User: The target is a CGGC domain-containing protein from Bacillota: MKKIAVLRCLRVSASCTGSGCLRAMNEKTGAFERYGDETLQAVAFFTCNGCKENKLPNQEGINKKIERIKKINPDALHLSNCTMPKDEGGSRVICPVIKKLEDEFTAAGITVVRGTH

The starting design is an 87-residue minibinder: GKLIIDKLFKYGGRVIMRILIYELSDDVTVKQLNEFKDRLYELADEEPSIPFIDSHAYKGKLHIEYSSSDDEDVKQAIEDIVEDIFN

Backbone model:
Amino acid sequence: MKKIAVLRCLRVSASCTGSGCLRAMNEKTGAFERYGDETLQAVAFFTCNGCKENKLPNQEGINKKIERIKKINPDALHLSNCTMPKDEGGSRVICPVIKKLEDEFTAAGITVVRGTH
Amino acid sequence: GKLIIDKLFKYGGRVIMRILIYELSDDVTVKQLNEFKDRLYELADEEPSIPFIDSHAYKGKLHIEYSSSDDEDVKQAIEDIVEDIFN
Repeated sequence: MKKIAVLRCLRVSASCTGSGCLRAMNEKTGAFERYGDETLQAVAFFTCNGCKENKLPNQEGINKKIERIKKINPDALHLSNCTMPKDEGGSRVICPVIKKLEDEFTAAGITVVRGTH
Repeated sequence: GKLIIDKLFKYGGRVIMRILIYELSDDVTVKQLNEFKDRLYELADEEPSIPFIDSHAYKGKLHIEYSSSDDEDVKQAIEDIVEDIFN
């Protein structure tokens, strides 16, 4: 059994329910195809709260959720597609705040996978 | 604050995630938000049916996201914390 966490972008949290990512995990489609026949368990689904659009910036709160995810110690953490918005040229570019989270989780030994469905 | 949204995600008849969204007053502080987050983590540590719970504030609303059953006792515990911290 593999323990899977999913991180999504704050900008979609008002309208996105996460159902696409959870469905892809359950059906092993998209980036979740990498797990083959293994059983997957969703152990965390969480939102970045370090976006510049957030009028209450809260680095302490971001640090708390990083430590919480480390305690859970998932086998992999997937970055939702929304964390890599398309730039003006149409290329997907990872949000700088999300990139810092990716680096932090990688440094803690957590496998980070870019992509969901 | 007032509960605005309560969404359950079910797959195969099982709840796999729940999202609660509450209104926040204009005078909410980062200290309150972090105290709330600590209280949610304490709840998850004592409740084996909640492997993960987290919160964030966005555009005047408190979002609470957790992986759990549709256990109404858990939802009530979260609401009690909302009332204690933000009321």

Where do they meet?

Expert: The binder's sheet covers a nonpolar target patch around L22, A44 and F45, and reaches target R8, L10 and S13. Its first helix meets target N58 and E60 and a basic stretch formed by K64, K65, R68 and K71. All structures and outcomes here are computed, not measured. Each round edits the parent sequence, the best binder so far.

User: With Y11->E, D45->E, H56->F and A57->V, is predicted binding tightened or loosened?

Expert: Seemingly neither. Binder E11 trades packing on target N26 for a salt bridge to R23, but sits near like-charged E27. Binder E45 keeps both salt bridges, while F56 and V57 lose hydrogen bonds to target S13 and N54. Gains and losses may cancel.

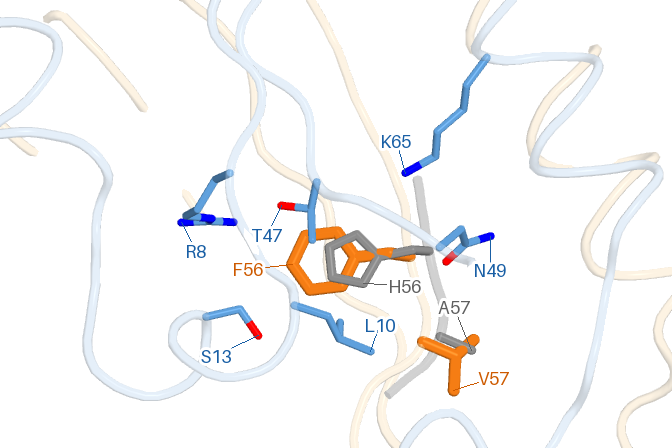
H56->F and A57->V near target L10, S13, T47 and N49, with old side chains gray, new ones orange and target residues blue. Throughout, dashed lines are the polar contacts of just the one model drawn; some don't hold up in repeat predictions, and the text doesn't count them.

User: Should I prioritize I16->K when choosing binders to make?

Expert: No particular reason; predicted binding is unchanged. This second-strand position stops touching target L22, but binder Y11 picks up that contact, perhaps compensating.

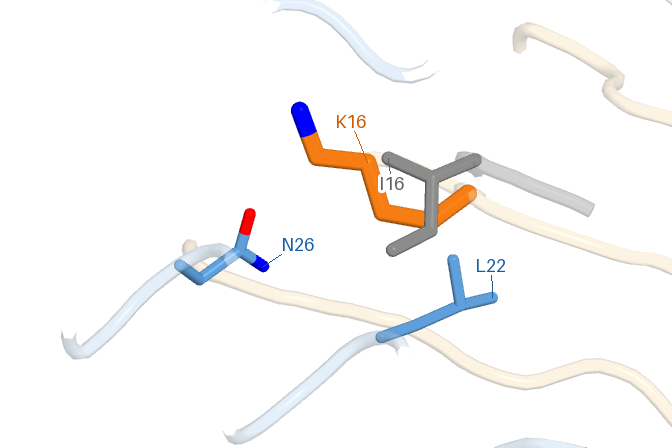
I16->K near target L22 and N26.

User: Report the expected binding outcome of V30->Y, N34->Q, D54->Y and A57->S.

Expert: Likely severely impaired, with no reliable docking. In the parent sequence, V30 rests on target N58, N34 hydrogen-bonds to target N58 and E60, D54 pairs with target K65, and A57's backbone bonds to target N54. This round cannot single out a cause.

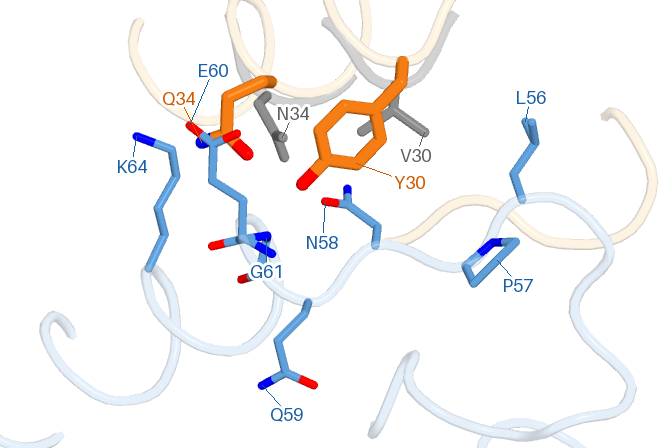
N34->Q and V30->Y, overlaid on the earlier pose, near target N58, E60 and K64.

User: Is predicted binding lost with H63->Y?

Expert: No, the model shows a gain, and Y63 enters the parent sequence. Both rings, on the fourth strand, lie against target S13. Elsewhere, binder D54 gains packing on target F46 and a hydrogen bond to the T47 backbone, so the benefit may be indirect.

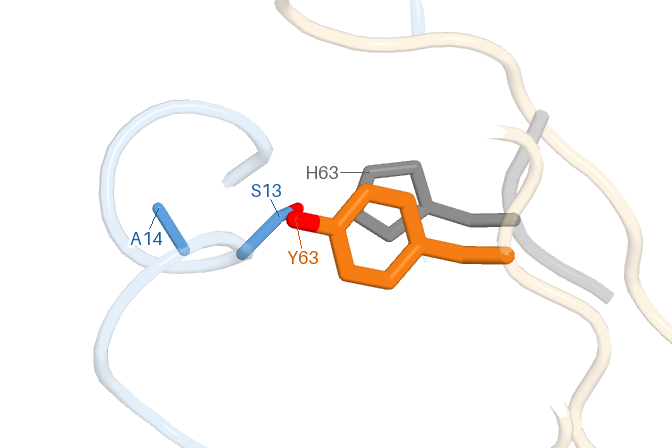
H63->Y near target S13 and A14.

User: Does I16->F tighten or loosen the modelled binding?

Expert: Loosens it, by the look of it. Phenylalanine loses isoleucine's contact with target L22, and binder P51 and S67 lose theirs with target V43 and A42. Since lysine is tolerated without touching L22, the rigid ring may be disturbing how the sheet sits.

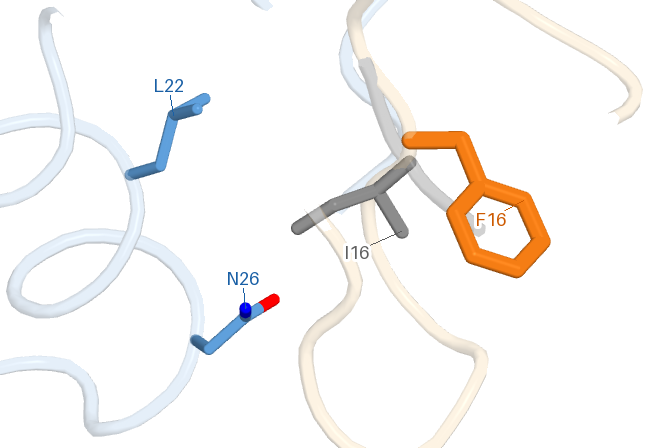
I16->F near target L22 and N26.

User: Is D54->W one to prioritize?

Expert: No; predicted binding falls sharply, and the complex has no dependable arrangement. On the third strand, binder D54 forms a salt bridge with target K65 and accepts a hydrogen bond from the T47 backbone. Tryptophan can do neither, and probably crowds this polar spot.

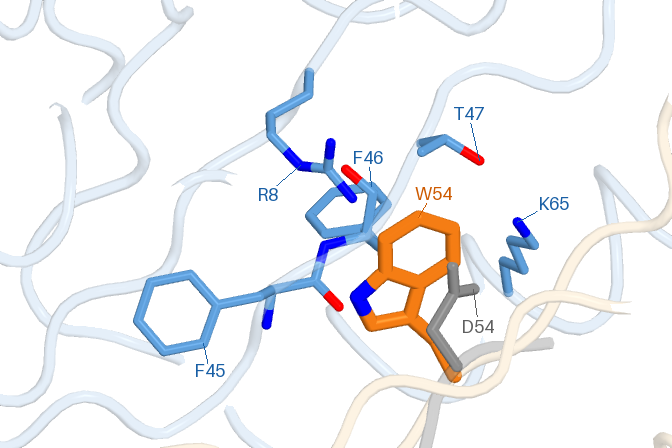
D54->W, overlaid on the earlier pose, near target F46, T47 and K65.

User: What is the expected outcome of R14->S, I16->H, F52->V and E65->R?

Expert: Likely far weaker binding, with the binder's placement uncertain. Binder R14 only grazes the target and I16 touches target L22, but F52 nestles among target A44, F46, I69 and I72, a space valine would underfill. Binder R65 would also put a positive charge where glutamate pairs with target R8. Either could contribute.

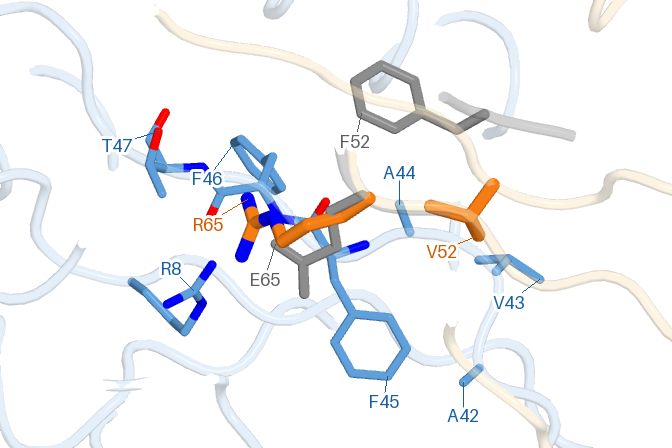
F52->V and E65->R, overlaid on the earlier pose, near target R8, A44 and F46.

User: Does the prediction lose binding with I16->A, D45->Y, F52->N and Y58->L?

Expert: Yes, predicted binding declines. Binder A16 leaves target L22, Y45 gives up the salt bridge to target R68, and N52 keeps only target A44 and I72 from phenylalanine's contacts. Binder L58 still touches target L10. Lost charge pairing and nonpolar contact are plausible causes, though neither is isolated.

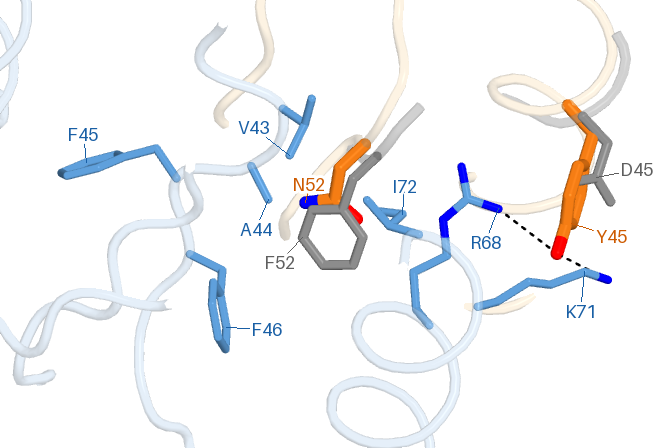
F52->N and D45->Y near target A44, F46, R68 and I72.

User: With N34->Q, is predicted binding tighter or looser?

Expert: Much looser, it appears. On the first helix, glutamine still touches target E60 but loses asparagine's hydrogen bonds to target N58 and E60 and its packing on K64. One extra methylene probably pushes the amide out of position. This edit could also account for the earlier collapse that included it.

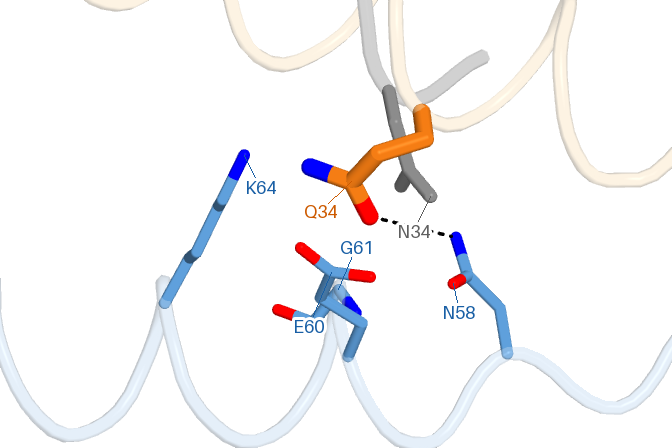
N34->Q near target N58, E60 and K64.

User: Should I prioritize I16->L with K37->M?

Expert: Yes; predicted binding rises, and both are carried forward. Binder K37 sits uncomfortably near the positive target K65, whereas neutral methionine lies against target K64 and K65, whose long carbon chains suit it. Binder L16 only brushes target L22 and N26. Relieved repulsion is an attractive explanation, but the edits arrive together.

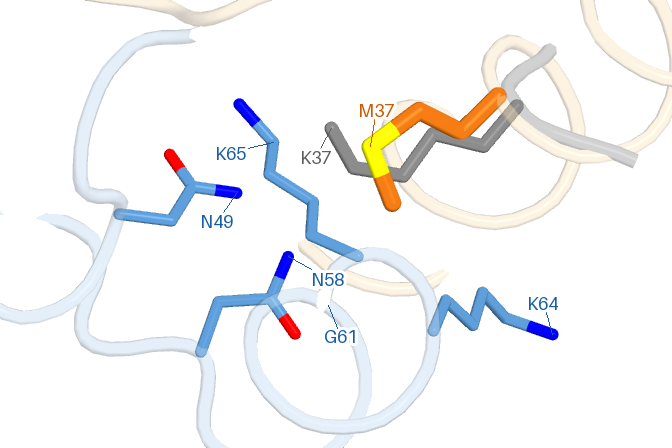
K37->M near target G61, K64 and K65.

User: Report the expected binding with I19->T.

Expert: Likely comparable to the parent sequence. The smaller, more polar threonine only skims target T17, where isoleucine rests against it, so this second-strand contact seems to contribute little.

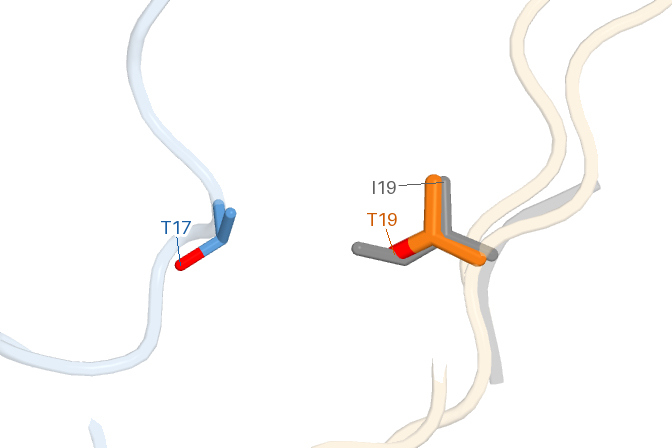
I19->T near target T17.

User: Is modelled binding lost with V28->T and E65->D?

Expert: No, it is predicted to hold. Binder loop position 28 just grazes target L56 either way. On the fourth strand, the shorter aspartate still forms the salt bridge to target R8, suggesting that charge matters more than reach.

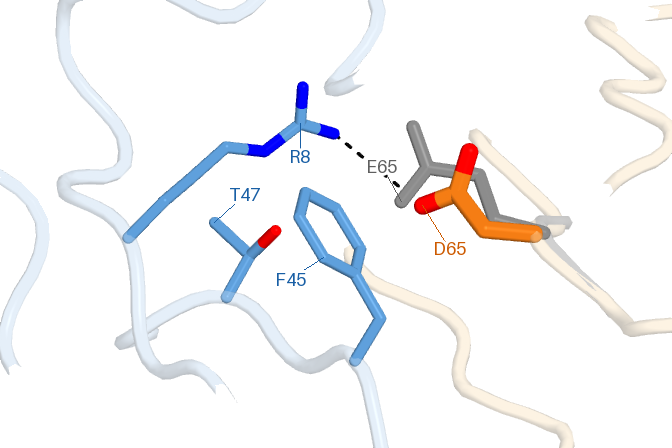
E65->D near target R8, F45 and T47.

User: Do V30->K and E65->D tighten or loosen predicted binding?

Expert: Apparently neither. Binder K30 lies against target L56 and N58 as valine does, presumably using its carbon chain, and binder D65 again pairs with target R8.

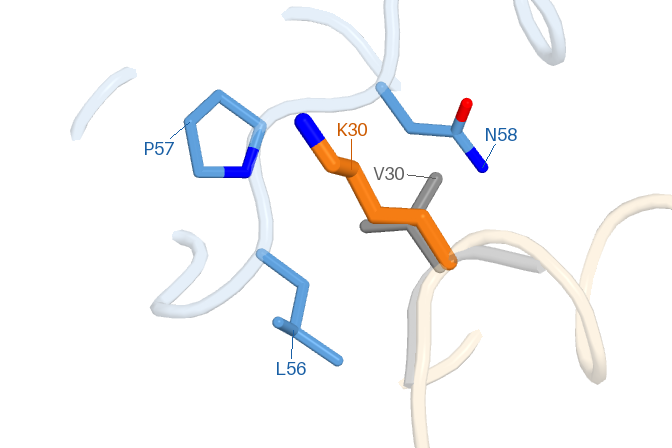
V30->K near target L56, P57 and N58.

User: Would you prioritize Y41->M with Y58->K?

Expert: No; predicted binding falls. Binder M41 keeps target R68 and adds K64. Binder K58 gains a salt bridge to target E53 and hydrogen bonds to the L10 and R11 backbones, but loses tyrosine's packing on R11 and A14. Binder M37 also slips off both target lysines. The new polar bonds, costly to strip of water, may not repay the lost packing.

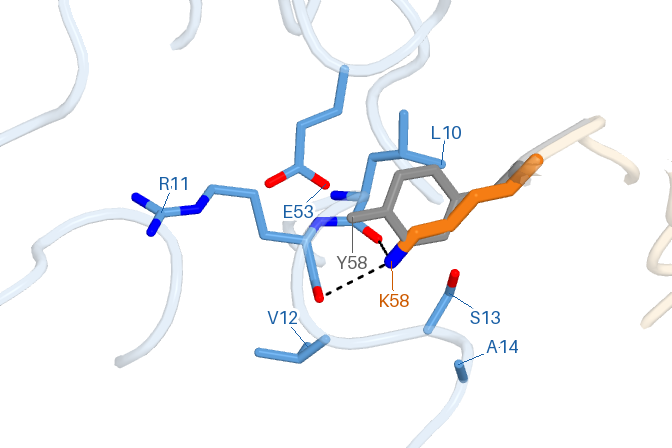
Y58->K near target L10, R11, A14 and E53.

User: What binding outcome is expected from I5->R, V28->T, E65->D and D73->K?

Expert: Likely improved, and all four join the parent sequence. Binder T28 still grazes target L56 and D65 still pairs with target R8. Those two edits are neutral as a pair, which points toward positions 5 and 73 or the combination. Neither position steadily touches the target before or after, so the contacts leave the gain unexplained.

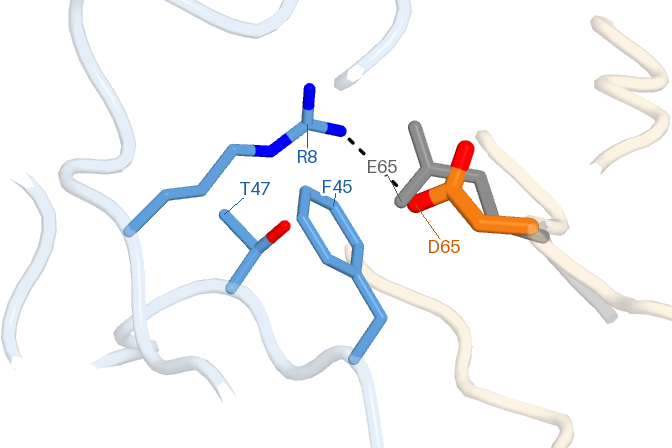
E65->D near target R8, F45 and T47.

User: Is predicted binding lost with R18->H?

Expert: No, it is predicted to strengthen, and H18 is kept. Neither side chain at this second-strand position makes lasting target contact. Binder K7 gains a hydrogen bond to the target A14 backbone, so the effect may be indirect.

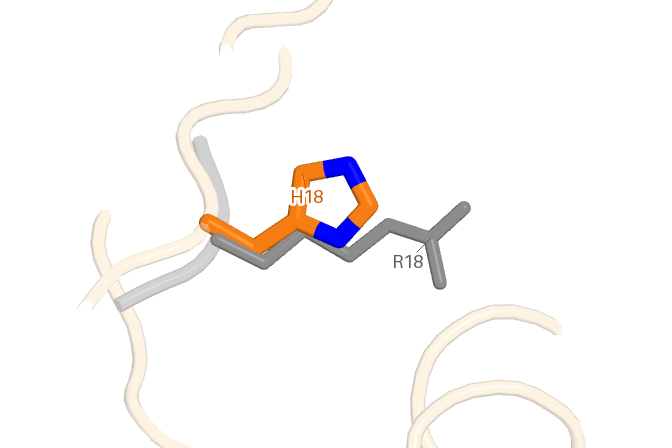
R18->H, with no target residue close enough to be drawn.

User: With M17->Y, is modelled binding tightened or loosened?

Expert: Loosened, by the look of it. Tyrosine keeps methionine's contacts with target L22 and F45 and adds T17, but binder K7 loses its bond to target A14 and binder F9 leaves target R23. The stiffer, bulkier ring may displace the neighboring strand.

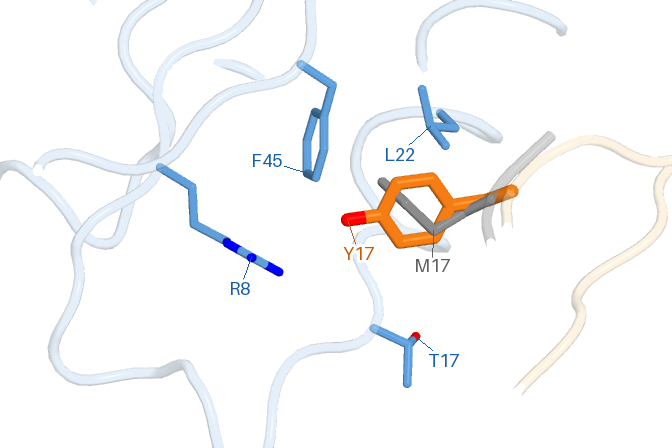
M17->Y near target T17, L22 and F45.

User: Should I prioritize N34->I, D38->E, Y41->D and D54->I?

Expert: No; predicted binding drops steeply, and no trustworthy complex emerges. Isoleucines cannot supply the side-chain hydrogen bonds of binder N34 and D54, both sensitive to single edits. Binder D38's salt bridge to target K64 and Y41's packing on target R68 are also at stake, so the causes cannot be separated.

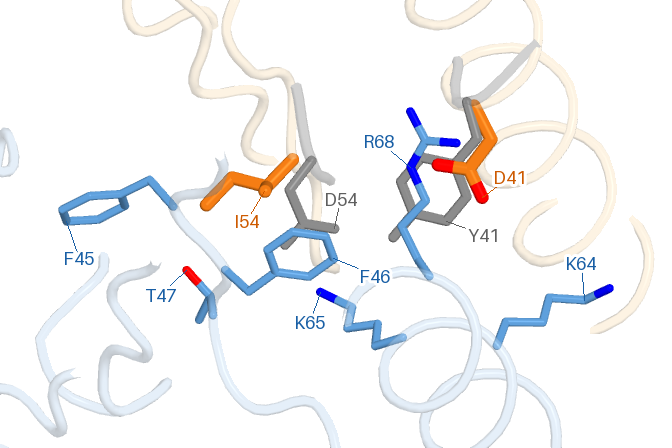
D54->I and Y41->D, overlaid on the earlier pose, near target T47, K65 and R68.

User: Which design is best overall?

Expert: The one carrying I5->R, I16->L, R18->H, V28->T, K37->M, H63->Y, E65->D and D73->K. It is predicted to bind far better than the starting design, with a confidently modelled interface.

Its sequence is: GKLIRDKLFKYGGRVLMHILIYELSDDTTVKQLNEFMDRLYELADEEPSIPFIDSHAYKGKLYIDYSSSDDEKVKQAIEDIVEDIFN

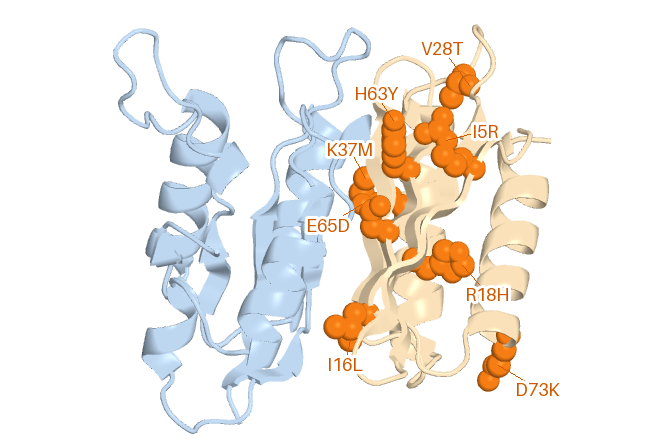
The final complex, with the target pale blue, the binder pale orange and side chains that differ from the start as orange spheres.

User: What does this target want from a binder?

Expert: The predictions most clearly favor two short polar residues on the binder: N34, bonding to target N58 and E60, and D54, engaging target K65 and the T47 backbone. Binder acids at 38, 45 and 65 complement target K64, R68 and K71, and R8, respectively, and either acid serves at 45 or 65. Neutral methionine at binder 37 appears to suit the target's lysines.

On the target's nonpolar patch, the predictions favor flexible M17 and aromatic F52 from the binder. They also favor tyrosine at 63 and, less certainly, at 41 and 58, with histidine at 18 away from the interface. Binder positions 19, 28 and 30 tolerate some polarity.

They argue against lengthening binder N34, replacing D54 with a bulky nonpolar residue, or placing large aromatic rings at 16 or 17. On the weaker evidence of combined edits, they also disfavor shrinking binder F52 or setting positive charges against target R8 and K65.